An arginine on a loop of Imm1, an immunity protein from Streptomyces, is the most distinctive residue of the site considered here. Acidic residues flank it, and a neighbouring helical surface mixes aromatic, small and charged side chains. The binder is an antibody Fv. All structures and binding outcomes described here are computed, not measured.

Target sequence: MSTASEVRSLSVCARWHDGLVADLERIAAEITAYVRALDESTTLRHHFRHADEEGGLWYIEAVPDRGELTVIKQAELTSAGQLHRYSWEHLEDEHGGLTDRAIDPEEDPLEAIPVEEFQRVWTR

Starting design: VH: EVQLVESGGGLVQPGGSLRLSCAASGFISFLFLTNWVRQAPGKGLEWVSWIRPLRGSIYYADSVKGRFTISRDNAKNSLSLQMNSLRDEDTAVYYCAREVYEPDGKYTEVWGQGTTVTVSS VL: DIQMTQSPSSVSASVGDRVTITCRASQGIYNYVAWYQQKPGKAPKFLIYAASRLASGVPSRFSGSGSGTDFTLTISSLQPEDFATYYCLQDYNSPPTFGGGTKVEIK

In silico complex, binder last:
């Protein structure tokens, strides 16, 4: 349900790495390959925006993935104006990471936006 | 290289139960989509159930929902299909299949050899 | 459920022929189509995903095309090892659904 902070806590690499340092690079590589496959094979795209409690904005590109919407690009614009972008090219960093939670437009507090609005943020 | 081997098929009476297993070799089966597909004698392919990549969301065909349960045992690197309340129309070869994603954004699927379930009185 | 209507149900062709198999979806499914090859007594083999992208290790004589509701698998020059039944699959919605299959026989 939830907020931008819950999205950040669901980093794909952190969730799937159960303390095994030796496997982290392989886990990241497999997640990268999966998200890249979605990005490169899917033509249907949905875009959303969400305002977090701290005054920042979240922008999401998601694709249908066998009955659910999977996030393939995520931009976080903080209230201070900093932009953090996540995709298969950059899964995570010290500021956050690409969510691995499927989104539900009916239940999540997301506003559908046109692709042009997403792209203005993504390409800054 | 990922390889899949199904087991647990056999002859069972209507109303009976069977548990199919799909043993996988290779890395991290819970990250890849894994599914069961069946084929009745002389018929086409019919999807049965899957576990989606990453979070492992589970879906079933309407024809089996409530009777079949897919589960994953990561310690054994295996997938199971518990089949209850079996019916004549469940007679089929059951395949497990798993997606394998390539670094360049391509992927393929690996299929097991299949295991035969026969439901007859 | 989305129905996939596959045609023809069978075809007889000679080595070297161009073979075309079609699938029609009961509603728009964008490019969410895969193609499989199955030989008698064997598991299906994955050929094409996203309507037109070849799976790893699939010979380039196989190609796929289409979007929306009409999709095509083409074998540009039929080889002896291509004798098989071919299936399309939509995976746009749950449940994913297969076409009825097309049996390709080599004369």
């Amino acid at each position: 349900m939830s907020t931008a902070s819950e999205v950040r806590s669901l980093s794909v690499c952190a969730r799937w790495h159960d303390g095994l340092v030796a496997d982290l690079e392989r886990i990241a590589a497999e997640i990268t390959a999966y998200v890249r496959a979605l990005d490169e094979s899917t033509t249907l795209r949905h875009h959303f925006r969400h305002a977090d409690e701290e005054g920042g904005l979240w922008y999401i590109e998601a694709v249908p993935d066998r009955g659910e919407l999977t996030v393939i690009k995520q931009a976080e614009l903080t209230s201070a104006g900093q932009l953090h972008r996540y995709s298969w090219e950059h899964l995570e960093d010290e500021h956050g990471g690409l969510t691995d939670r499927a989104i539900d437009p009916e239940e999540d507090p997301l506003e559908a936006i046109p692709v042009e609005e997403f792209q203005r943020v993504w390409t800054r | 290289e990922v390889q899949l081997v199904e087991s647990g098929g056999g002859l069972v009476q209507p109303g009976g139960s069977l548990r199919l297993s799909c043993a996988a070799s290779g890395f991290i089966s819970f990250l890849f989509l894994t599914n069961w597909v069946r084929q009745a004698p002389g018929k086409g392919l019919e999807w049965v159930s899957w576990i989606r990549p990453l979070r492992g969301s589970i879906y079933y065909a309407d024809s089996v929902k409530g009777r079949f349960t897919i589960s994953r045992d990561n310690a054994k690197n295996s997938l199971s299909l518990q089949m209850n309340s079996l019916r004549d129309e469940d007679t089929a070869v059951y395949y497990c299949a798993r997606e394998v994603y390539e670094p360049d954004g391509k992927y393929t699927e690996v299929w097991g050899q299949g295991t035969t379930v026969t439901v007859s009185s | 459920d989305i129905q996939m209507t596959q045609s023809p149900s069978s075809v007889s062709a000679s080595v070297g022929d161009r073979v075309t198999i079609t699938c029609r979806a009961s509603q728009g499914i964008y490019n969410y189509v895969a193609w499989y090859q199955q030989k008698p007594g064997k598991a299906p083999k994955f050929l094409i995903y996203a309507a037109s992208r070849l799976a790893s290790g699939v010979p380039s004589r196989f190609s796929g095309s289409g979007s929306g509701t009409d999709f095509t698998l083409t074998i540009s020059s039929l080889q002896p090892e291509d004798f098989a039944t071919y299936y399309c699959l939509q995976d746009y919605n749950s449940p994913p659904t297969f076409g009825g299959g097309t049996k390709v026989e080599i004369k």

Numbering runs sequentially along each chain. Binder residues carry the label VH or VL, and unlabelled residues belong to the target.

In the starting model, the loop arginine, Arg66, forms a salt bridge with VH Glu99 and lies against VH Leu33, VH Trp50 and VL Asp91. CDR-H2 engages the flanking Asp65 and Glu68, while CDR-H1 and CDR-H3 meet the helical surface. Each mutant adds one swap to the running best, which is initially the starting design.

## Mutant 1: VH L54D

Benchmarked against the running best, the VH L54D variant ranks far lower for predicted binding. VH Leu54, in CDR-H2, rests against Trp16, Tyr34 and Asp100. The aspartate variant yields no reliable model of the complex, so its contacts are unknown. A carboxylate here probably gives up nonpolar contact with the aromatic rings, is costly to strip of water, and repels Asp100. The leucine stays.

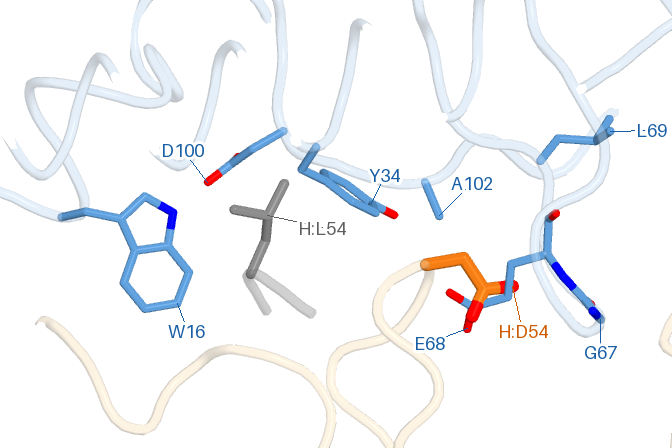
VH L54D is laid onto the earlier design's pose near Trp16, Tyr34 and Asp100, with the old side chain gray, the new one orange and target residues blue. Throughout, dashed lines are the polar contacts of just the one model drawn; only those that persist from model to model count as bonds in the text.

## Mutant 2: VL R53Y

The VL R53Y mutant is expected to bind the target about as well as the running best does. VL Arg53, in CDR-L2, lies against Ser41. Tyrosine preserves that contact and adds a hydrogen bond to the backbone of Glu40, while elsewhere VH Arg52 comes close to the similarly charged Arg66. These changes may offset each other, or may each be too small to matter. The swap is not kept.

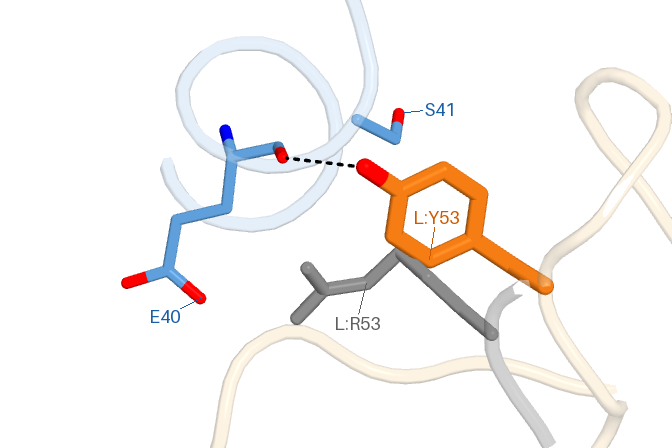
VL R53Y is shown with target residues Glu40 and Ser41.

## Mutant 3: VH L31Y

For VH L31Y, predicted binding remains essentially unchanged relative to the running best. VH Leu31, in CDR-H1, contacts Trp16, whereas the larger tyrosine meets Ile27. A salt bridge also appears between VH Arg98 and Glu30, as does a main-chain hydrogen bond between VL Asp91 and Arg66. One hydrophobic partner seems to substitute for another, and the added polar contacts bring no evident benefit. Leucine is retained.

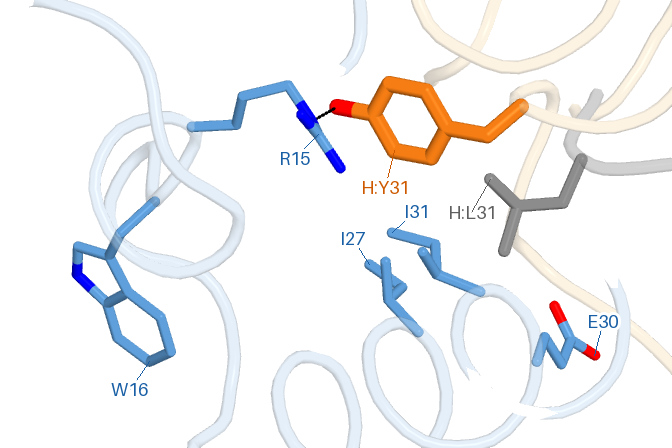
VH L31Y is shown among target residues including Trp16, Ile27 and Glu30.

## Mutant 4: VH F32Y

Set against the running best, the VH F32Y variant ranks about equally for predicted binding. VH Phe32 leans on Glu30 in the target helix. Tyrosine does the same and also hydrogen-bonds to it, and VH Leu31 picks up contact with Ile31. The new bond may only repay the cost of taking the hydroxyl and carboxylate away from water. The running best is unchanged.

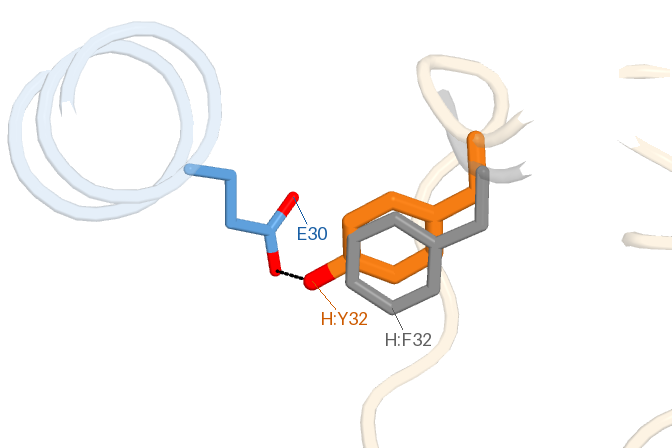
VH F32Y is shown beside target Glu30.

## Mutant 5: VH G105Y

The VH G105Y mutant is predicted to bind less avidly than the running best. VH Gly105, in CDR-H3, only grazes Arg36, Ala37 and Glu40. Tyrosine settles against Ala33 and Arg36, but the hydrogen bond from the VH Pro103 backbone to Arg36 disappears. Glycine plausibly lets the loop lie close to the helix in a way that a bulky ring disturbs. The swap is dropped.

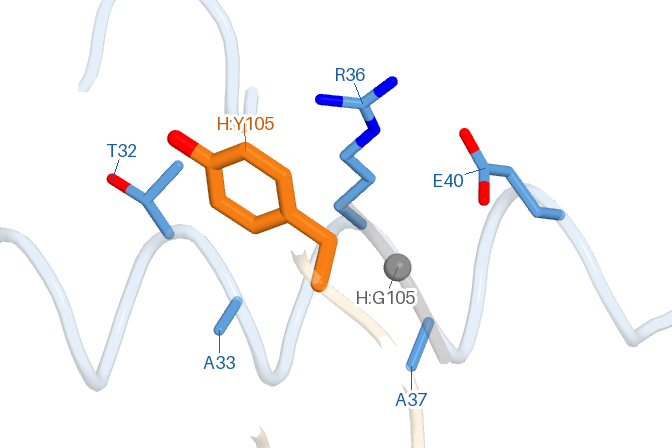
VH G105Y is shown with target residues including Ala33, Arg36 and Glu40.

## Mutant 6: VH D104P

With VH D104P, computed binding deteriorates sharply relative to the running best. VH Asp104 makes only glancing contact with Arg36 and Glu40, and the proline variant cannot be placed on the target with confidence. Such light contacts do not explain the loss. Proline restricts the backbone and removes its amide hydrogen, so placing one directly after VH Pro103 may distort CDR-H3. The aspartate remains.

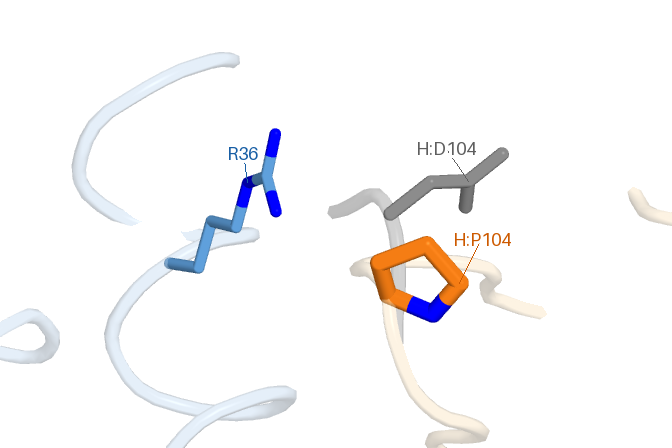
VH D104P is shown beside target Arg36.

## Mutant 7: VH Y59K

Compared with the running best, the VH Y59K variant ranks about the same for predicted binding. VH Tyr59, in CDR-H2, lies against Glu68 and hydrogen-bonds to it, whereas lysine hardly reaches it despite the complementary charge. Nearby, VH Arg52 loses packing against Asp65 and Glu68, and VH Pro53 leaves Tyr34. New hydrogen bonds from VH Arg52 to Tyr34 and from VH Arg55 to Thr70 may compensate. The swap is not carried forward.

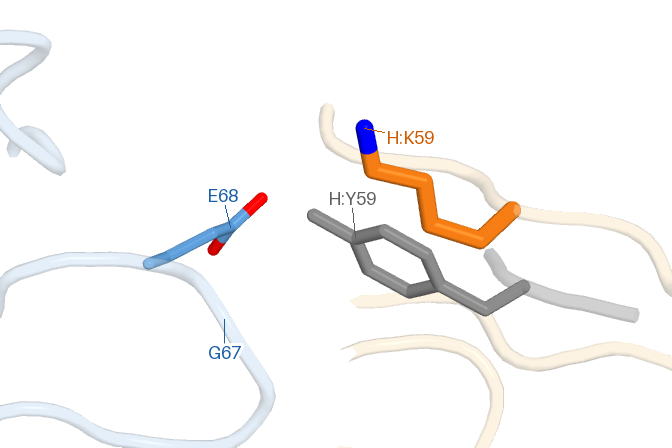
VH Y59K is shown with target residues Gly67 and Glu68.

## Mutant 8: VH E102Y

The VH E102Y mutant is expected to bind far less avidly than the running best. VH Glu102, in CDR-H3, merely brushes Ala33, and no dependable binding geometry emerges with tyrosine. The contacts leave this result unexplained. The glutamate may support the shape or charge balance of the loop, or the ring may not fit beside the helix. Glutamate is kept.

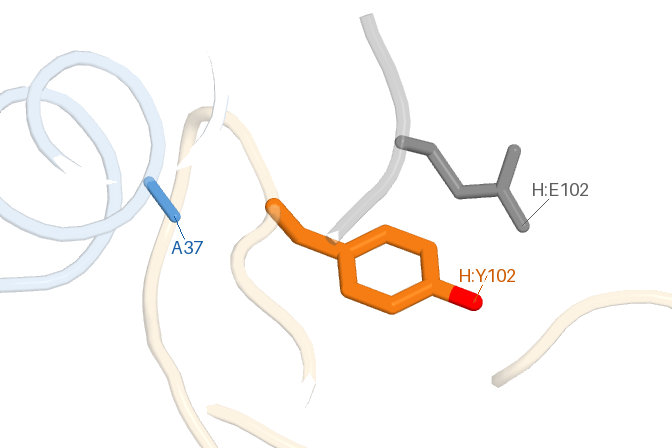
VH E102Y is laid onto the earlier design's pose near target Ala37.

## Mutant 9: VH F30D

For VH F30D, predicted binding improves relative to the running best. Neither phenylalanine nor aspartate holds a consistent target contact at this CDR-H1 position, so the effect appears indirect. VH Ser29 gains a hydrogen bond to Glu30, VH Leu31 meets Ile31, and VH Arg55 forms a salt bridge with Glu68. Packing is lost between VH Arg52 and Glu68 and between VH Pro53 and Tyr34. Replacing an unengaged hydrophobic ring with a small, readily hydrated side chain may help the loop settle against the helix. This mutant becomes the running best.

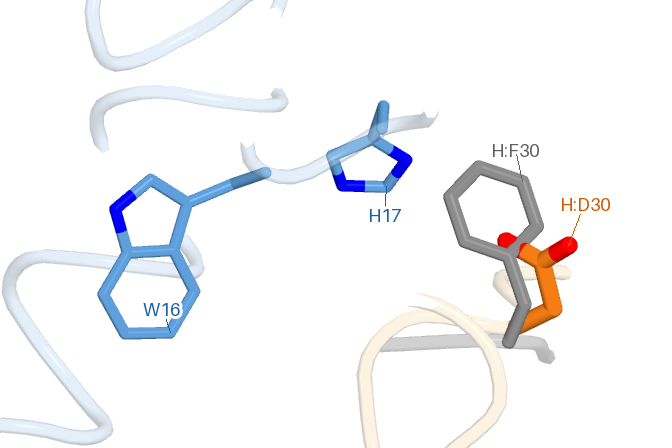
VH F30D is shown with target residues Trp16 and His17.

## Mutant 10: VH L31F

Benchmarked against the running best, which now carries VH F30D, the VH L31F variant ranks about equally for predicted binding. VH Leu31 here touches Trp16, Glu30 and Ile31. Phenylalanine turns to Ile27, as tyrosine does, and the Fv shifts on the target. VH Arg52 gains contacts with Thr70 and Ala102, and VH Pro53 returns to Tyr34. The losses include the VH Ser29 hydrogen bond to Glu30 and the VH Arg55 salt bridge to Glu68. Both aromatic swaps thus seem to redistribute contacts without net benefit, and leucine stays.

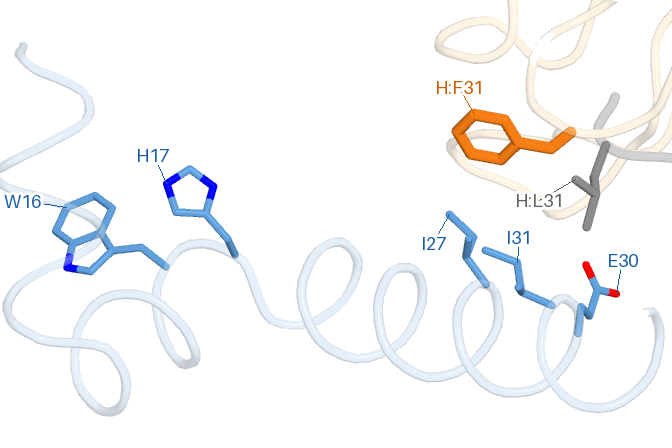
VH L31F is shown among target residues including Trp16, Ile27, Glu30 and Ile31.

## Mutant 11: VH L33P

The VH L33P mutant is predicted to bind much as the running best does. VH Leu33 borders Arg66, while proline makes no lasting target contact. CDR-H2 loses salt bridges to Asp65 and Glu68 and a hydrogen bond to Thr70, but VH Pro53 gains packing against Tyr34, and VH Leu54 against Ile31 and Tyr34. Nonpolar contact apparently makes up for what is lost. The swap is not adopted.

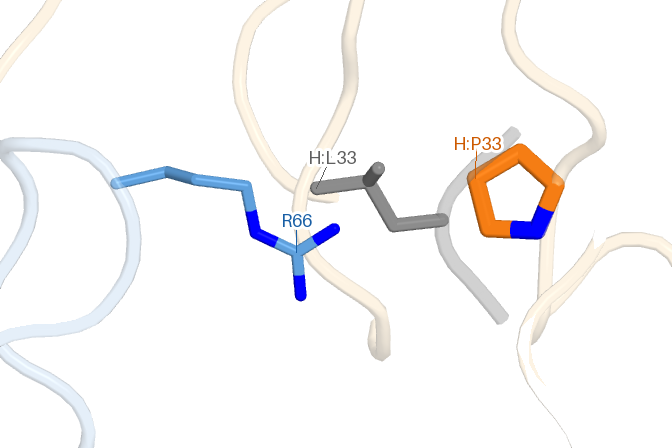
VH L33P is shown beside target Arg66.

## Mutant 12: VH G105F

With VH G105F, modelled binding deteriorates relative to the running best. Where VH Gly105 skims the helix, phenylalanine presses against Ala33 and Arg36. The VH Pro103 backbone again loses its hydrogen bond to Arg36, and VL Arg53 loses its bond to the Glu40 backbone. Because tyrosine and phenylalanine fare alike, ring bulk or the loss of glycine's flexibility is a likelier cause than the hydroxyl. Glycine is retained.

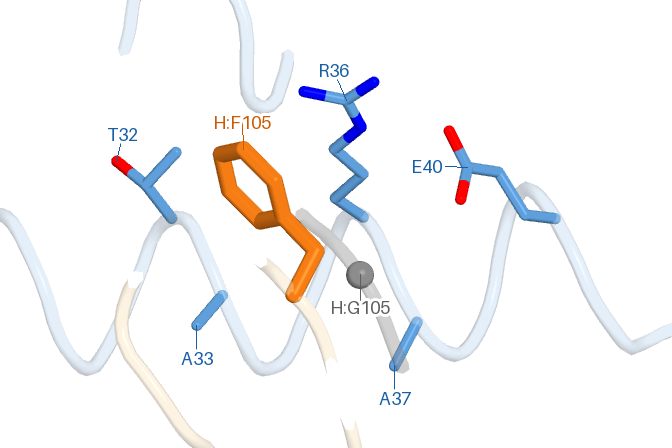
VH G105F is shown with target residues including Ala33, Arg36 and Glu40.

## Mutant 13: VH Y101L

Against the running best, the VH Y101L variant ranks far lower for predicted binding. VH Tyr101, in CDR-H3, covers Ala33, Tyr34 and Ala37, and the leucine variant has no trustworthy placement on the target. Alanines a helical turn apart offer a shallow surface suited to a broad, flat ring, which the shorter, branched leucine probably cannot cover. The tyrosine stays.

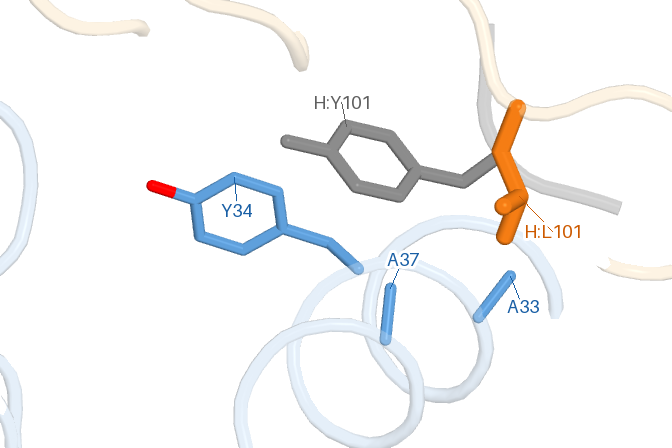
VH Y101L is shown with target residues Ala33, Tyr34 and Ala37.

## Mutant 14: VL P96L

The VL P96L mutant is expected to bind more avidly than the running best. Both proline and leucine at this CDR-L3 position contact Arg66. With leucine, VH Tyr107 gains a hydrogen bond to Arg66 and VH Arg52 packs against Tyr34. In exchange, VL Asp91 stops packing against Arg66, and VH Arg52 loses its salt bridge to Glu68 and approaches the positive charge of Arg66. The longer, more flexible leucine may fit better along the arginine's aliphatic stem and help position it for hydrogen bonding, although these mixed changes establish no single cause. The swap joins VH F30D in the running best.

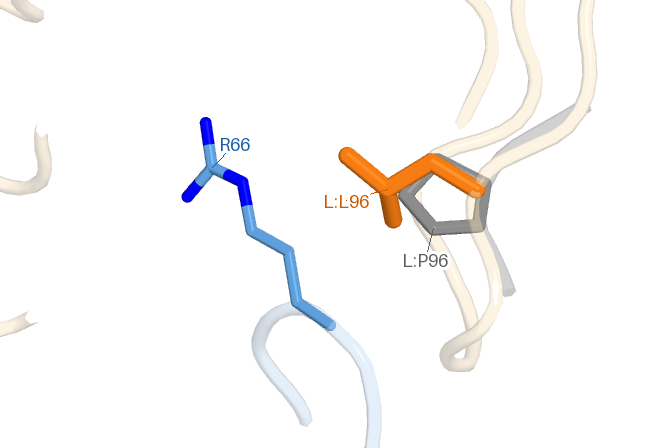
VL P96L is shown beside target Arg66.

## Mutant 15: VL Y49L

For VL Y49L, predicted binding deteriorates relative to the running best. Tyrosine and leucine at this framework position both make only marginal contact with Ser41. The contact changes arise in CDR-H1: VH Leu31 leaves Glu30, Ile31 and Tyr34, while VH Ile28 meets Arg26 and Ile27 and VH Phe32 meets Tyr34. VL Tyr49 may therefore act indirectly, by bracing the loops that set the angle of the Fv on the target. The swap is dropped.

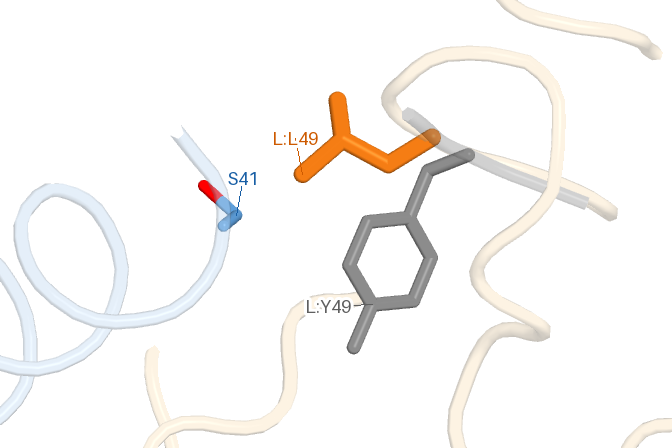
VL Y49L is shown beside target Ser41.

## Final design and target preferences

The best design overall is VH F30D/VL P96L, which ranks far above the starting design for predicted binding and has a confidently modelled interface. In this model, VH Asp30 rests against His17.

Final design: VH: EVQLVESGGGLVQPGGSLRLSCAASGFISDLFLTNWVRQAPGKGLEWVSWIRPLRGSIYYADSVKGRFTISRDNAKNSLSLQMNSLRDEDTAVYYCAREVYEPDGKYTEVWGQGTTVTVSS VL: DIQMTQSPSSVSASVGDRVTITCRASQGIYNYVAWYQQKPGKAPKFLIYAASRLASGVPSRFSGSGSGTDFTLTISSLQPEDFATYYCLQDYNSPLTFGGGTKVEIK

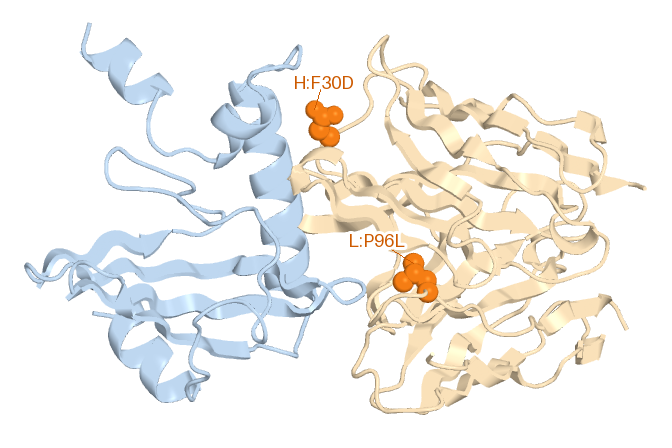
The whole final complex is shown with the target pale blue, the binder pale orange and the side chains changed by VH F30D/VL P96L as orange spheres.

The predictions favor a binder that surrounds Arg66 with an acid at VH 99, a hydrogen-bonding tyrosine at VH 107, an aromatic ring at VH 50 and leucine in preference to proline at VL 96. CDR-L3 adds main-chain hydrogen bonds to Arg66 and Gly67. Beside them, VH Arg52 pairs with Asp65, while VH Arg55 and VH Ser57 engage Glu68. Apart from VL 96, these assignments rest on modelled contacts and are untested by swaps.

On the helical surface, the predictions favor a broad aromatic side chain at VH 101 over Ala33, Tyr34 and Ala37, and a hydrophobic one at VH 54 against Trp16. Aspartate is preferred to phenylalanine at VH 30. The swaps tried at VH 31, VH 32, VH 33, VH 59 and VL 53 are tolerated without gain, even when they add a hydrogen bond.

The predictions disfavor an acid at VH 54, leucine in place of tyrosine at VH 101 or VL 49, tyrosine at VH 102, proline at VH 104 and aromatic bulk at VH 105. Several of these positions scarcely contact the target, so the models favor preserving the tip of CDR-H3 and VL Tyr49 even though they appear to contribute little directly.